# A helical minibinder for the ferric uptake regulation protein

The target, the bacterial ferric uptake regulation protein: MSRDRKAQKRSEEGRKVLFEHIKGKGLRWTQQRDAILKAFLHADAHLSAEELYGLVRKNCPEMGFATVYRCMNLFVEAGIAKERRFDEERVRYEPAVMAEHHDHLICTKCGRILEFEDERIEKLQESIAKAKGFCVTHHRMELYGLCPKCNNC

The starting binder, 67 residues long: NPPAEKEIKELNEILKKIDAKMYALVAIMKAYKGDERVIKAANEIADELDNMQKIAFKLKREAEARQ

Folding the sequences together gives this model.
Amino acid sequence: MSRDRKAQKRSEEGRKVLFEHIKGKGLRWTQQRDAILKAFLHADAHLSAEELYGLVRKNCPEMGFATVYRCMNLFVEAGIAKERRFDEERVRYEPAVMAEHHDHLICTKCGRILEFEDERIEKLQESIAKAKGFCVTHHRMELYGLCPKCNNC
Amino acid sequence: NPPAEKEIKELNEILKKIDAKMYALVAIMKAYKGDERVIKAANEIADELDNMQKIAFKLKREAEARQ
Repeated sequence: MSRDRKAQKRSEEGRKVLFEHIKGKGLRWTQQRDAILKAFLHADAHLSAEELYGLVRKNCPEMGFATVYRCMNLFVEAGIAKERRFDEERVRYEPAVMAEHHDHLICTKCGRILEFEDERIEKLQESIAKAKGFCVTHHRMELYGLCPKCNNC
Repeated sequence: NPPAEKEIKELNEILKKIDAKMYALVAIMKAYKGDERVIKAANEIADELDNMQKIAFKLKREAEARQ
């Protein structure tokens, strides 16, 4: 399945999940919620509420930050987003609908998260696990350091 | 059109103040996350700020059309 078809399918599934969740809570589908959902799923990145607000305001200058924040909490409740906290001051949100596995590079200074996937790493992990008799069901790998903007190298 | 320009400037200042209050409200919602009474009140205030922002943007667009 191509990347464009995967992104479109994720957006369609996300809208279905949100619609059913909203309906179950007695909430209304609003243009504000739709705009935030679209921006979140199309970005397909690890975003803070502030970063998502900046993206949404480009096309919806009437959008308020409290509205974006409340909507992200709704997406977490609905299972559309997963909340990720790596320190006390920063919370980031990643898509949870039809999510693909990705390993993470995390900047300890600014909190930037870069996704990566490398087949060589996957094969090495499988080889080690097999040699020790494990049947691996899933894994997560996080590398912490400084991003290009924050490092002095 | 000087009257429209003054109105637009005043509306921009109002919008900046509303935006600042939105940020303050989010800070309150984070600090009192387990308190249902505080969160309910915060959500009601956020709805009113959204409405005021919508009205201010509408008035701004109307003033811009008169320039």

The site on the target includes an aromatic patch (Tyr53, Phe65 and Tyr69), a nearby helix surface (Ala66, Thr67 and Arg70) and a loop from Pro61 to Gly64. Binder helix 1 faces the aromatic patch, while helix 2 runs past Arg70 to the loop.

Every structure and binding outcome here is computed, not measured. Each variant makes substitutions in the parent, the best binder so far.

## Helix 2 and the target loop

Could Asp50Ser with Phe57Asn give the binder a tighter hold on the target? No, the predicted hold is far looser. In the parent, Asp50 hydrogen-bonds to target Thr67, and Phe57 rests against target Pro61 and Glu62. The variant has no reliable placement. Serine may be too short and asparagine too polar, but their effects cannot be separated.

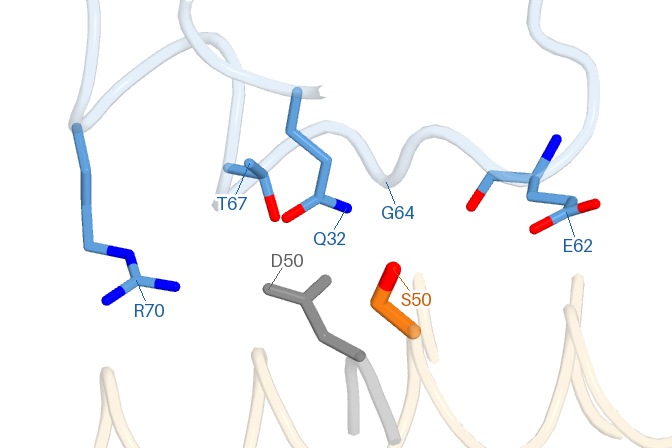
Asp50Ser on the parent's pose, with the old side chain gray, the new one orange and target residues, including Thr67 and Arg70, blue. Each close-up shows one of several predicted models, with close polar atoms joined by dashes; the text goes by what most predictions agree on, which may be fewer bonds.

If the binder carried Gln53Pro and Lys54Arg, would its binding get stronger? No, it is predicted to weaken sharply. The parent's Gln53 hydrogen-bonds to the backbone of target Gly64, while its Lys54 only grazes target Glu62. Proline cannot donate that bond and tends to break helices, which may explain why no convincing complex emerges.

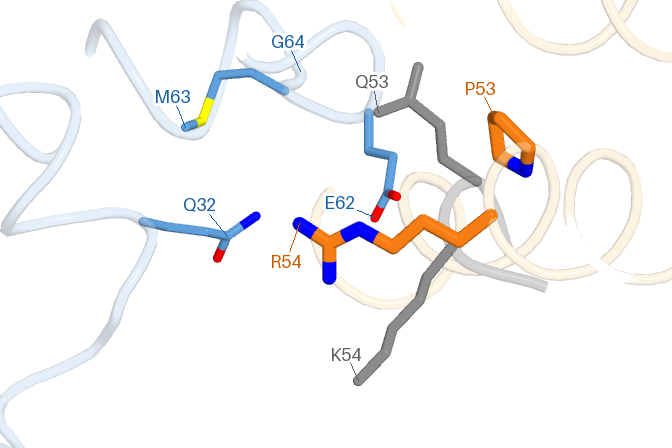
Gln53Pro and Lys54Arg on the parent's pose, near target Glu62, Met63 and Gly64.

## Across both binder helices

Does Tyr23Phe with Asp47Glu make this a weaker binder? Yes, much weaker in the prediction. The parent's Tyr23 lies against target Tyr53 and Phe65, and its Asp47 forms a salt bridge with target Arg70. Both substitutions are conservative, removing a hydroxyl and lengthening an acid, yet together they leave the binder's position uncertain.

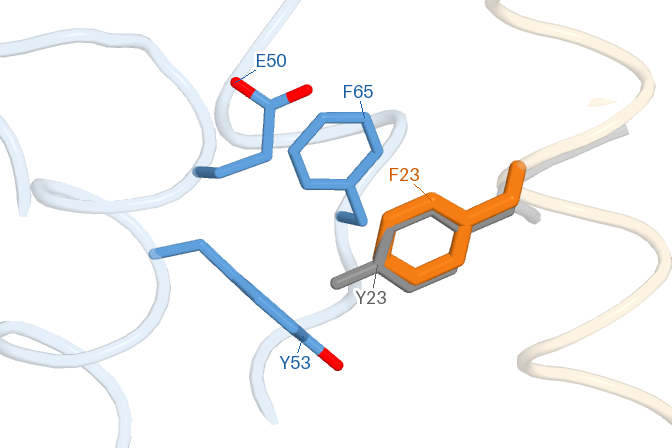
Tyr23Phe beside target Glu50, Tyr53 and Phe65.

Would Met22Tyr with Ala46Glu make the binder better? Probably not; it looks far worse. The parent's Met22 covers target Gly64 and Ala66, and its Ala46 just brushes target Ala66 and Arg70. Larger side chains may crowd this close approach, though there is no trustworthy pose to confirm it.

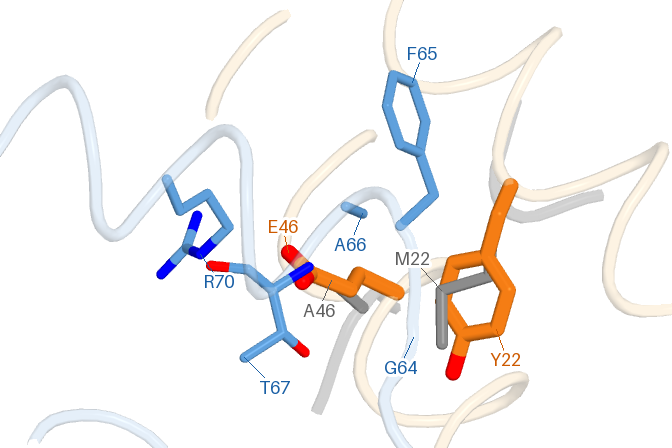
Met22Tyr and Ala46Glu near target Gly64, Ala66 and Arg70.

Could Met22Leu with Phe57Leu tighten the hold? No, the modelled hold is much looser. The parent's Met22 meets target Gly64 and Ala66, and its Phe57 meets target Pro61 and Glu62, but the variant cannot be placed with confidence. Both positions stay hydrophobic, so shape seems to matter for at least one.

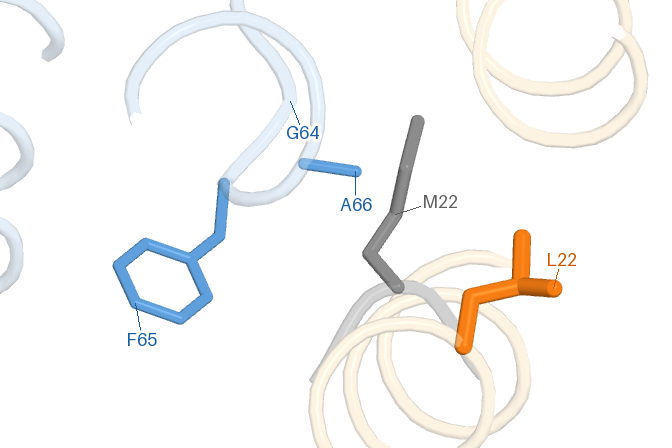
Met22Leu on the parent's pose, near target Gly64, Phe65 and Ala66.

If the binder carried Asp19Met, would binding strengthen? No, it is expected to weaken greatly. Binder Asp19 hydrogen-bonds to target Tyr53, and methionine is a poor replacement for a carboxylate as an acceptor. This substitution alone unsettles the pose, suggesting that the polar contact matters.

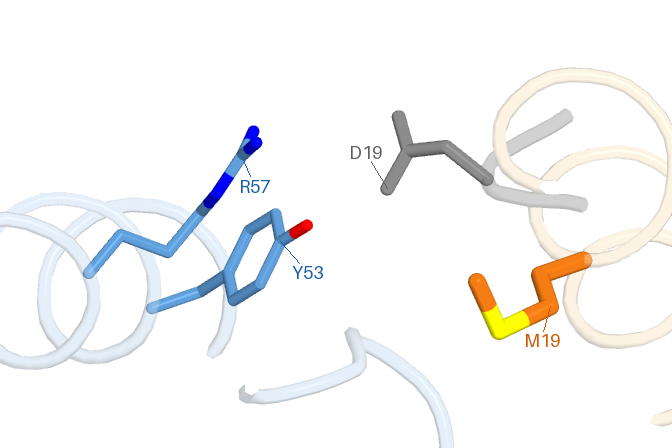
Asp19Met on the parent's pose, beside target Tyr53 and Arg57.

Does Asn43Phe with Gln53Met weaken the binder? Yes, predicted binding is far weaker. The parent's Asn43 only skims target Arg70, and its Gln53 bonds to the backbone of target Gly64. Two polar amides become hydrophobic side chains, but without a dependable pose the contacts do not reveal which does the harm.

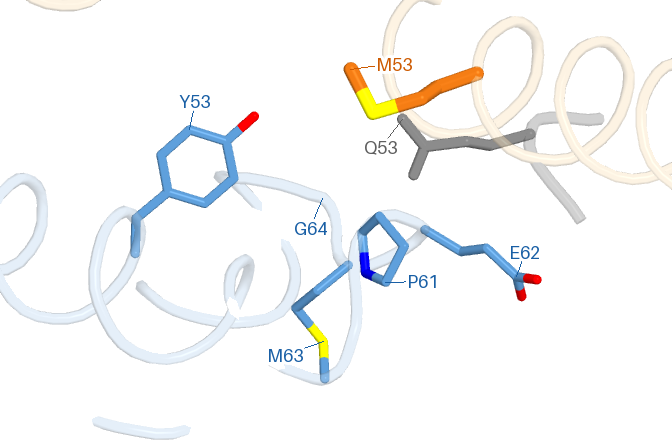
Gln53Met with target Tyr53 and the loop from Pro61 to Gly64.

## The target's aromatic patch and Arg70

Would Tyr23Phe alone make the binder better? Probably, yes, and this variant becomes the parent. Binder Phe23 sits against target Tyr53 and Phe65 just as tyrosine does, so the contacts do not explain the gain. Perhaps the hydroxyl is costly to bury. The result also points to Asp47Glu as the damaging half of the earlier pair.

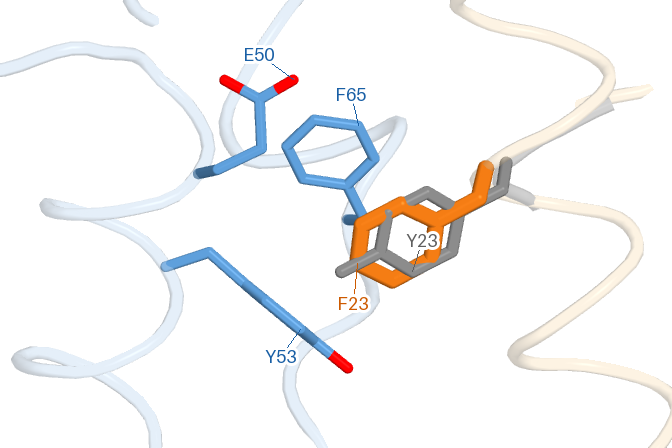
Tyr23Phe with target Glu50, Tyr53 and Phe65.

Could Met22Phe with Phe23Tyr give a tighter hold? No, the computed hold is far looser. The parent's Met22 touches target Ala66, and its Phe23 touches target Tyr53 and Phe65, whereas the variant finds no clear placement. Restoring tyrosine alone would return the starting design, which has a defined pose, so the rigid ring at position 22 is the likely disruption.

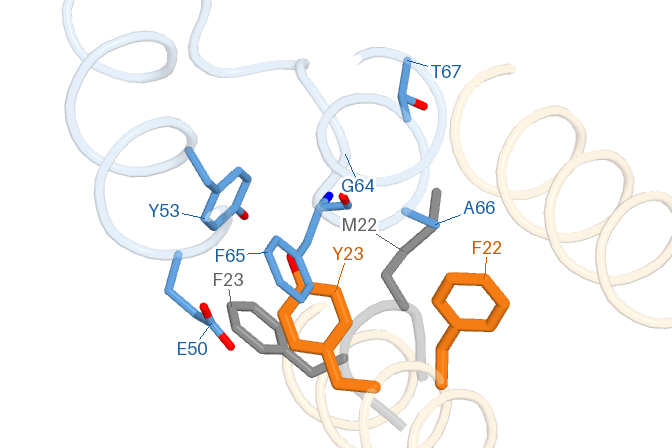
Phe23Tyr and Met22Phe on the parent's pose, near target Tyr53, Phe65 and Ala66.

If the binder carried Ala46Pro and Asp47Glu, would it bind more strongly? No, predicted binding falls steeply. In the parent, both positions engage target Arg70, Ala46 by packing and Asp47 through a salt bridge. The variant's pose is uncertain. Proline probably distorts helix 2, and the longer acid may misplace its charge.

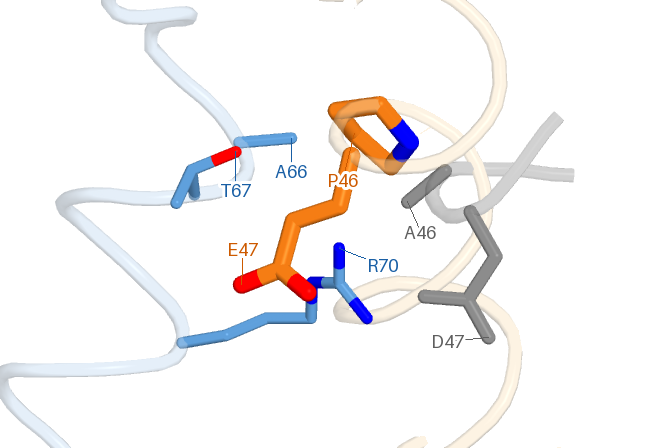
Ala46Pro and Asp47Glu on the parent's pose, near target Ala66, Thr67 and Arg70.

## Around target Ala66 and the loop

Does Met22Gly with Phe57Trp make this a weaker binder? No, it is predicted to be stronger, and both substitutions pass into the new parent. Binder Gly22 keeps little of methionine's contact with target Ala66, while Trp57 lays a broader ring against target Pro61 and Glu62. Binder Asp50 gains a salt bridge to target Arg70 and loses a hydrogen bond to target Gln32, and binder Gln53 loses its bond to target Gly64. Less bulk at position 22 may let the helices settle differently, but neither substitution can be credited alone.

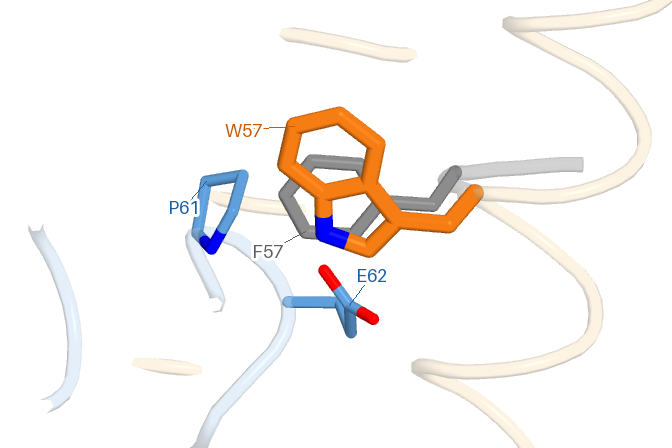
Phe57Trp beside target Pro61 and Glu62.

Would Ala46Met with Asp50Ser improve the binder? Probably not; it looks worse. Binder Met46 reaches target Phe65 and Ala66 as well as Arg70, but Ser50 gives up aspartate's bonds to target Thr67 and Arg70. The pose shifts: among other changes, binder Asp19 gains a salt bridge to target Arg57, while binder Lys30 loses one to target Glu50, and binder Val26 and Met29 lose some packing. The new contacts apparently do not repay the losses.

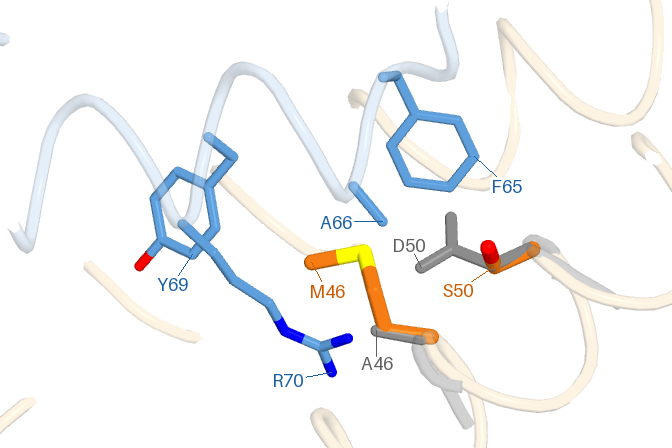
Ala46Met and Asp50Ser, with the parent laid onto the new pose, near target Phe65, Ala66 and Arg70.

Could Phe23Tyr with Gln53Asp tighten the hold? No, the predicted hold is looser. Binder Tyr23 keeps the same aromatic partners but restores the less favored hydroxyl. The parent's Gln53 leans on target Glu62 and hydrogen-bonds to its backbone, whereas Asp53 hardly reaches the loop and may be repelled by that glutamate.

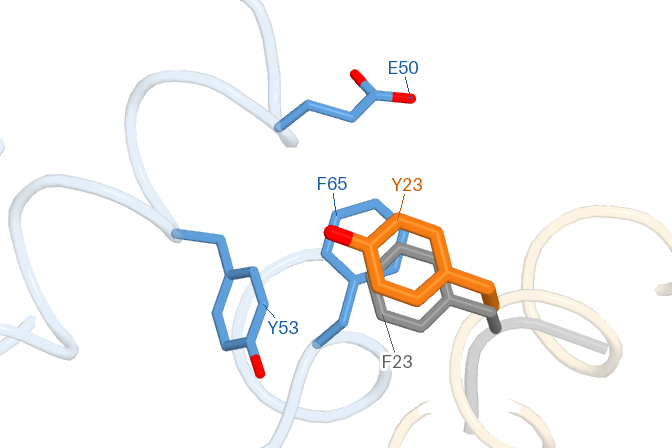
Phe23Tyr beside target Glu50, Tyr53 and Phe65.

## From the helix 1 face to the loop edge

If the binder carried Val26Ile, would binding get stronger? No, it is predicted to become much weaker. Binder Val26 nestles among target Phe65, Ala66 and Tyr69. With just one more carbon there, no credible pose remains, which suggests a snug space with no room to spare.

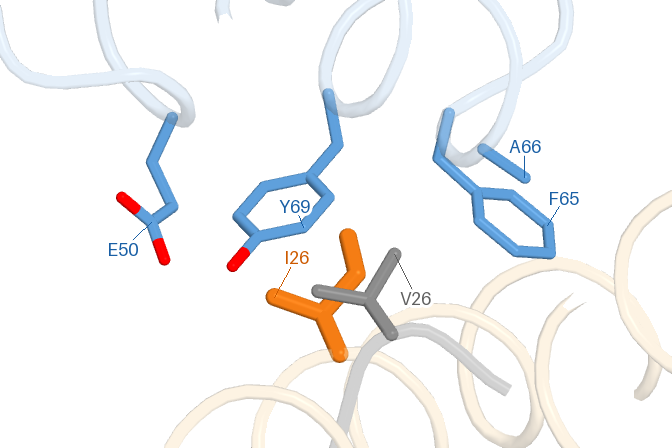
Val26Ile near target Phe65, Ala66 and Tyr69.

Does Phe23Leu with Asp50Ser weaken the binder? Yes, modelled binding is weaker. Binder Leu23 still meets target Phe65 but no longer target Tyr53, which also loses its hydrogen bond with binder Asp19. Binder Ser50 again forfeits the bonds to target Thr67 and Arg70. Either set of losses could contribute.

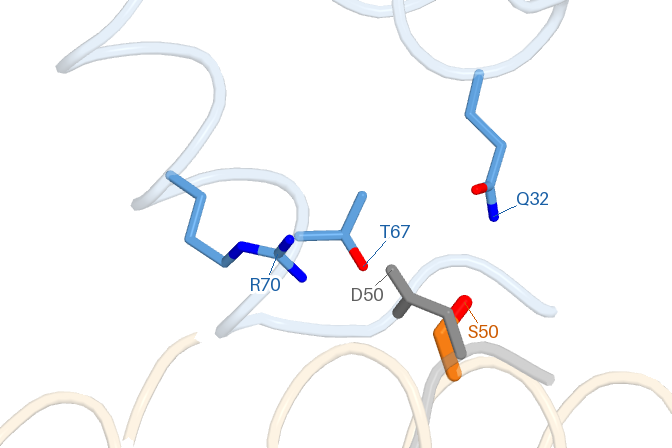
Asp50Ser near target Gln32, Thr67 and Arg70.

Would Phe23Leu with Asp47Glu make the binder better? Probably not; it looks far worse. Binder Leu23 again misses target Tyr53, and Glu47 makes only glancing contact with target Arg70 in place of the salt bridge. Binder Asn43 gains packing against that arginine and binder Gln53 regains its bond to target Gly64, without making up the difference. At position 47, length seems to matter even when charge is kept.

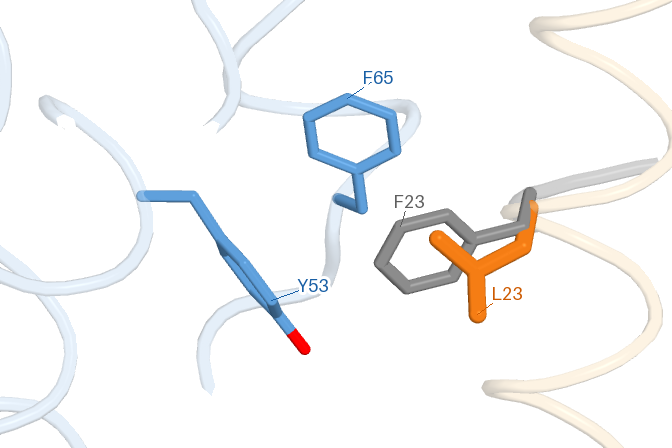
Phe23Leu beside target Tyr53 and Phe65.

Could Gln53Leu with Ile55Leu give a tighter hold? Yes, the predicted hold is tighter, and both are kept. Binder Leu53 gives up glutamine's hydrogen bond to the backbone of target Glu62 and packs against target Glu62 and Met63. Binder Trp57 gains a hydrogen bond to the backbone of target Pro61, while binder Lys30 loses its salt bridge to target Glu50. Position 55 has no lasting target contact before or after, so a better fit at the loop is plausible, though the two substitutions are not tested apart.

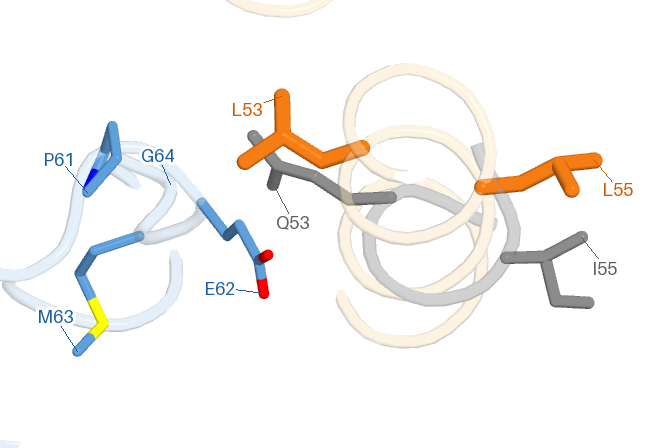
Gln53Leu and Ile55Leu with the target loop from Pro61 to Gly64.

## The whole interface

This last variant is the best overall and is predicted to be far better than the start. It carries Met22Gly, Tyr23Phe, Gln53Leu, Ile55Leu and Phe57Trp.

Its sequence: NPPAEKEIKELNEILKKIDAKGFALVAIMKAYKGDERVIKAANEIADELDNMLKLAWKLKREAEARQ

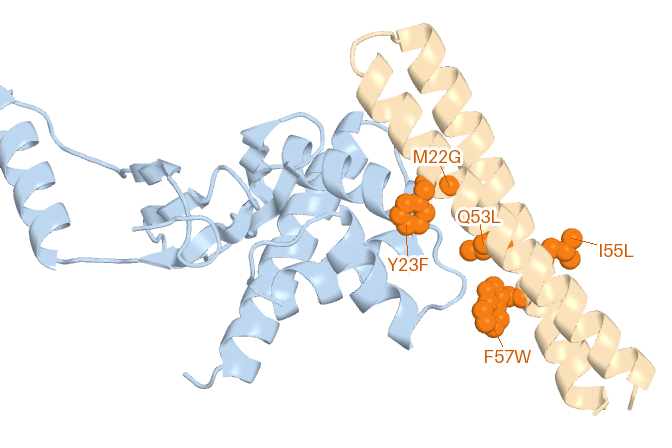
The final complex, with the target pale blue, the binder pale orange and side chains that differ from the start as orange spheres.

On binder helix 1, the predictions favor Asp19 as a hydrogen-bond partner for target Tyr53, with Phe23 and a compact Val26 against the aromatic patch. Binder Met29 and Lys30 add packing against target Tyr69, though neither is varied. Glycine suits position 22, at least alongside Trp57.

On binder helix 2, they favor a small Ala46 and the short acids Asp47 and Asp50 around target Arg70, with Asp50 also bonding to target Thr67. Toward the target loop they favor hydrophobic Leu53 and the broad ring of Trp57, which both packs and donates a hydrogen bond.

The clearest things to avoid in the binder are methionine at 19, isoleucine at 26 and glutamate at 47. Paired substitutions also count against aromatic rings at 22, leucine at 23, serine at 50, aspartate at 53, smaller side chains at 57 and proline within helix 2.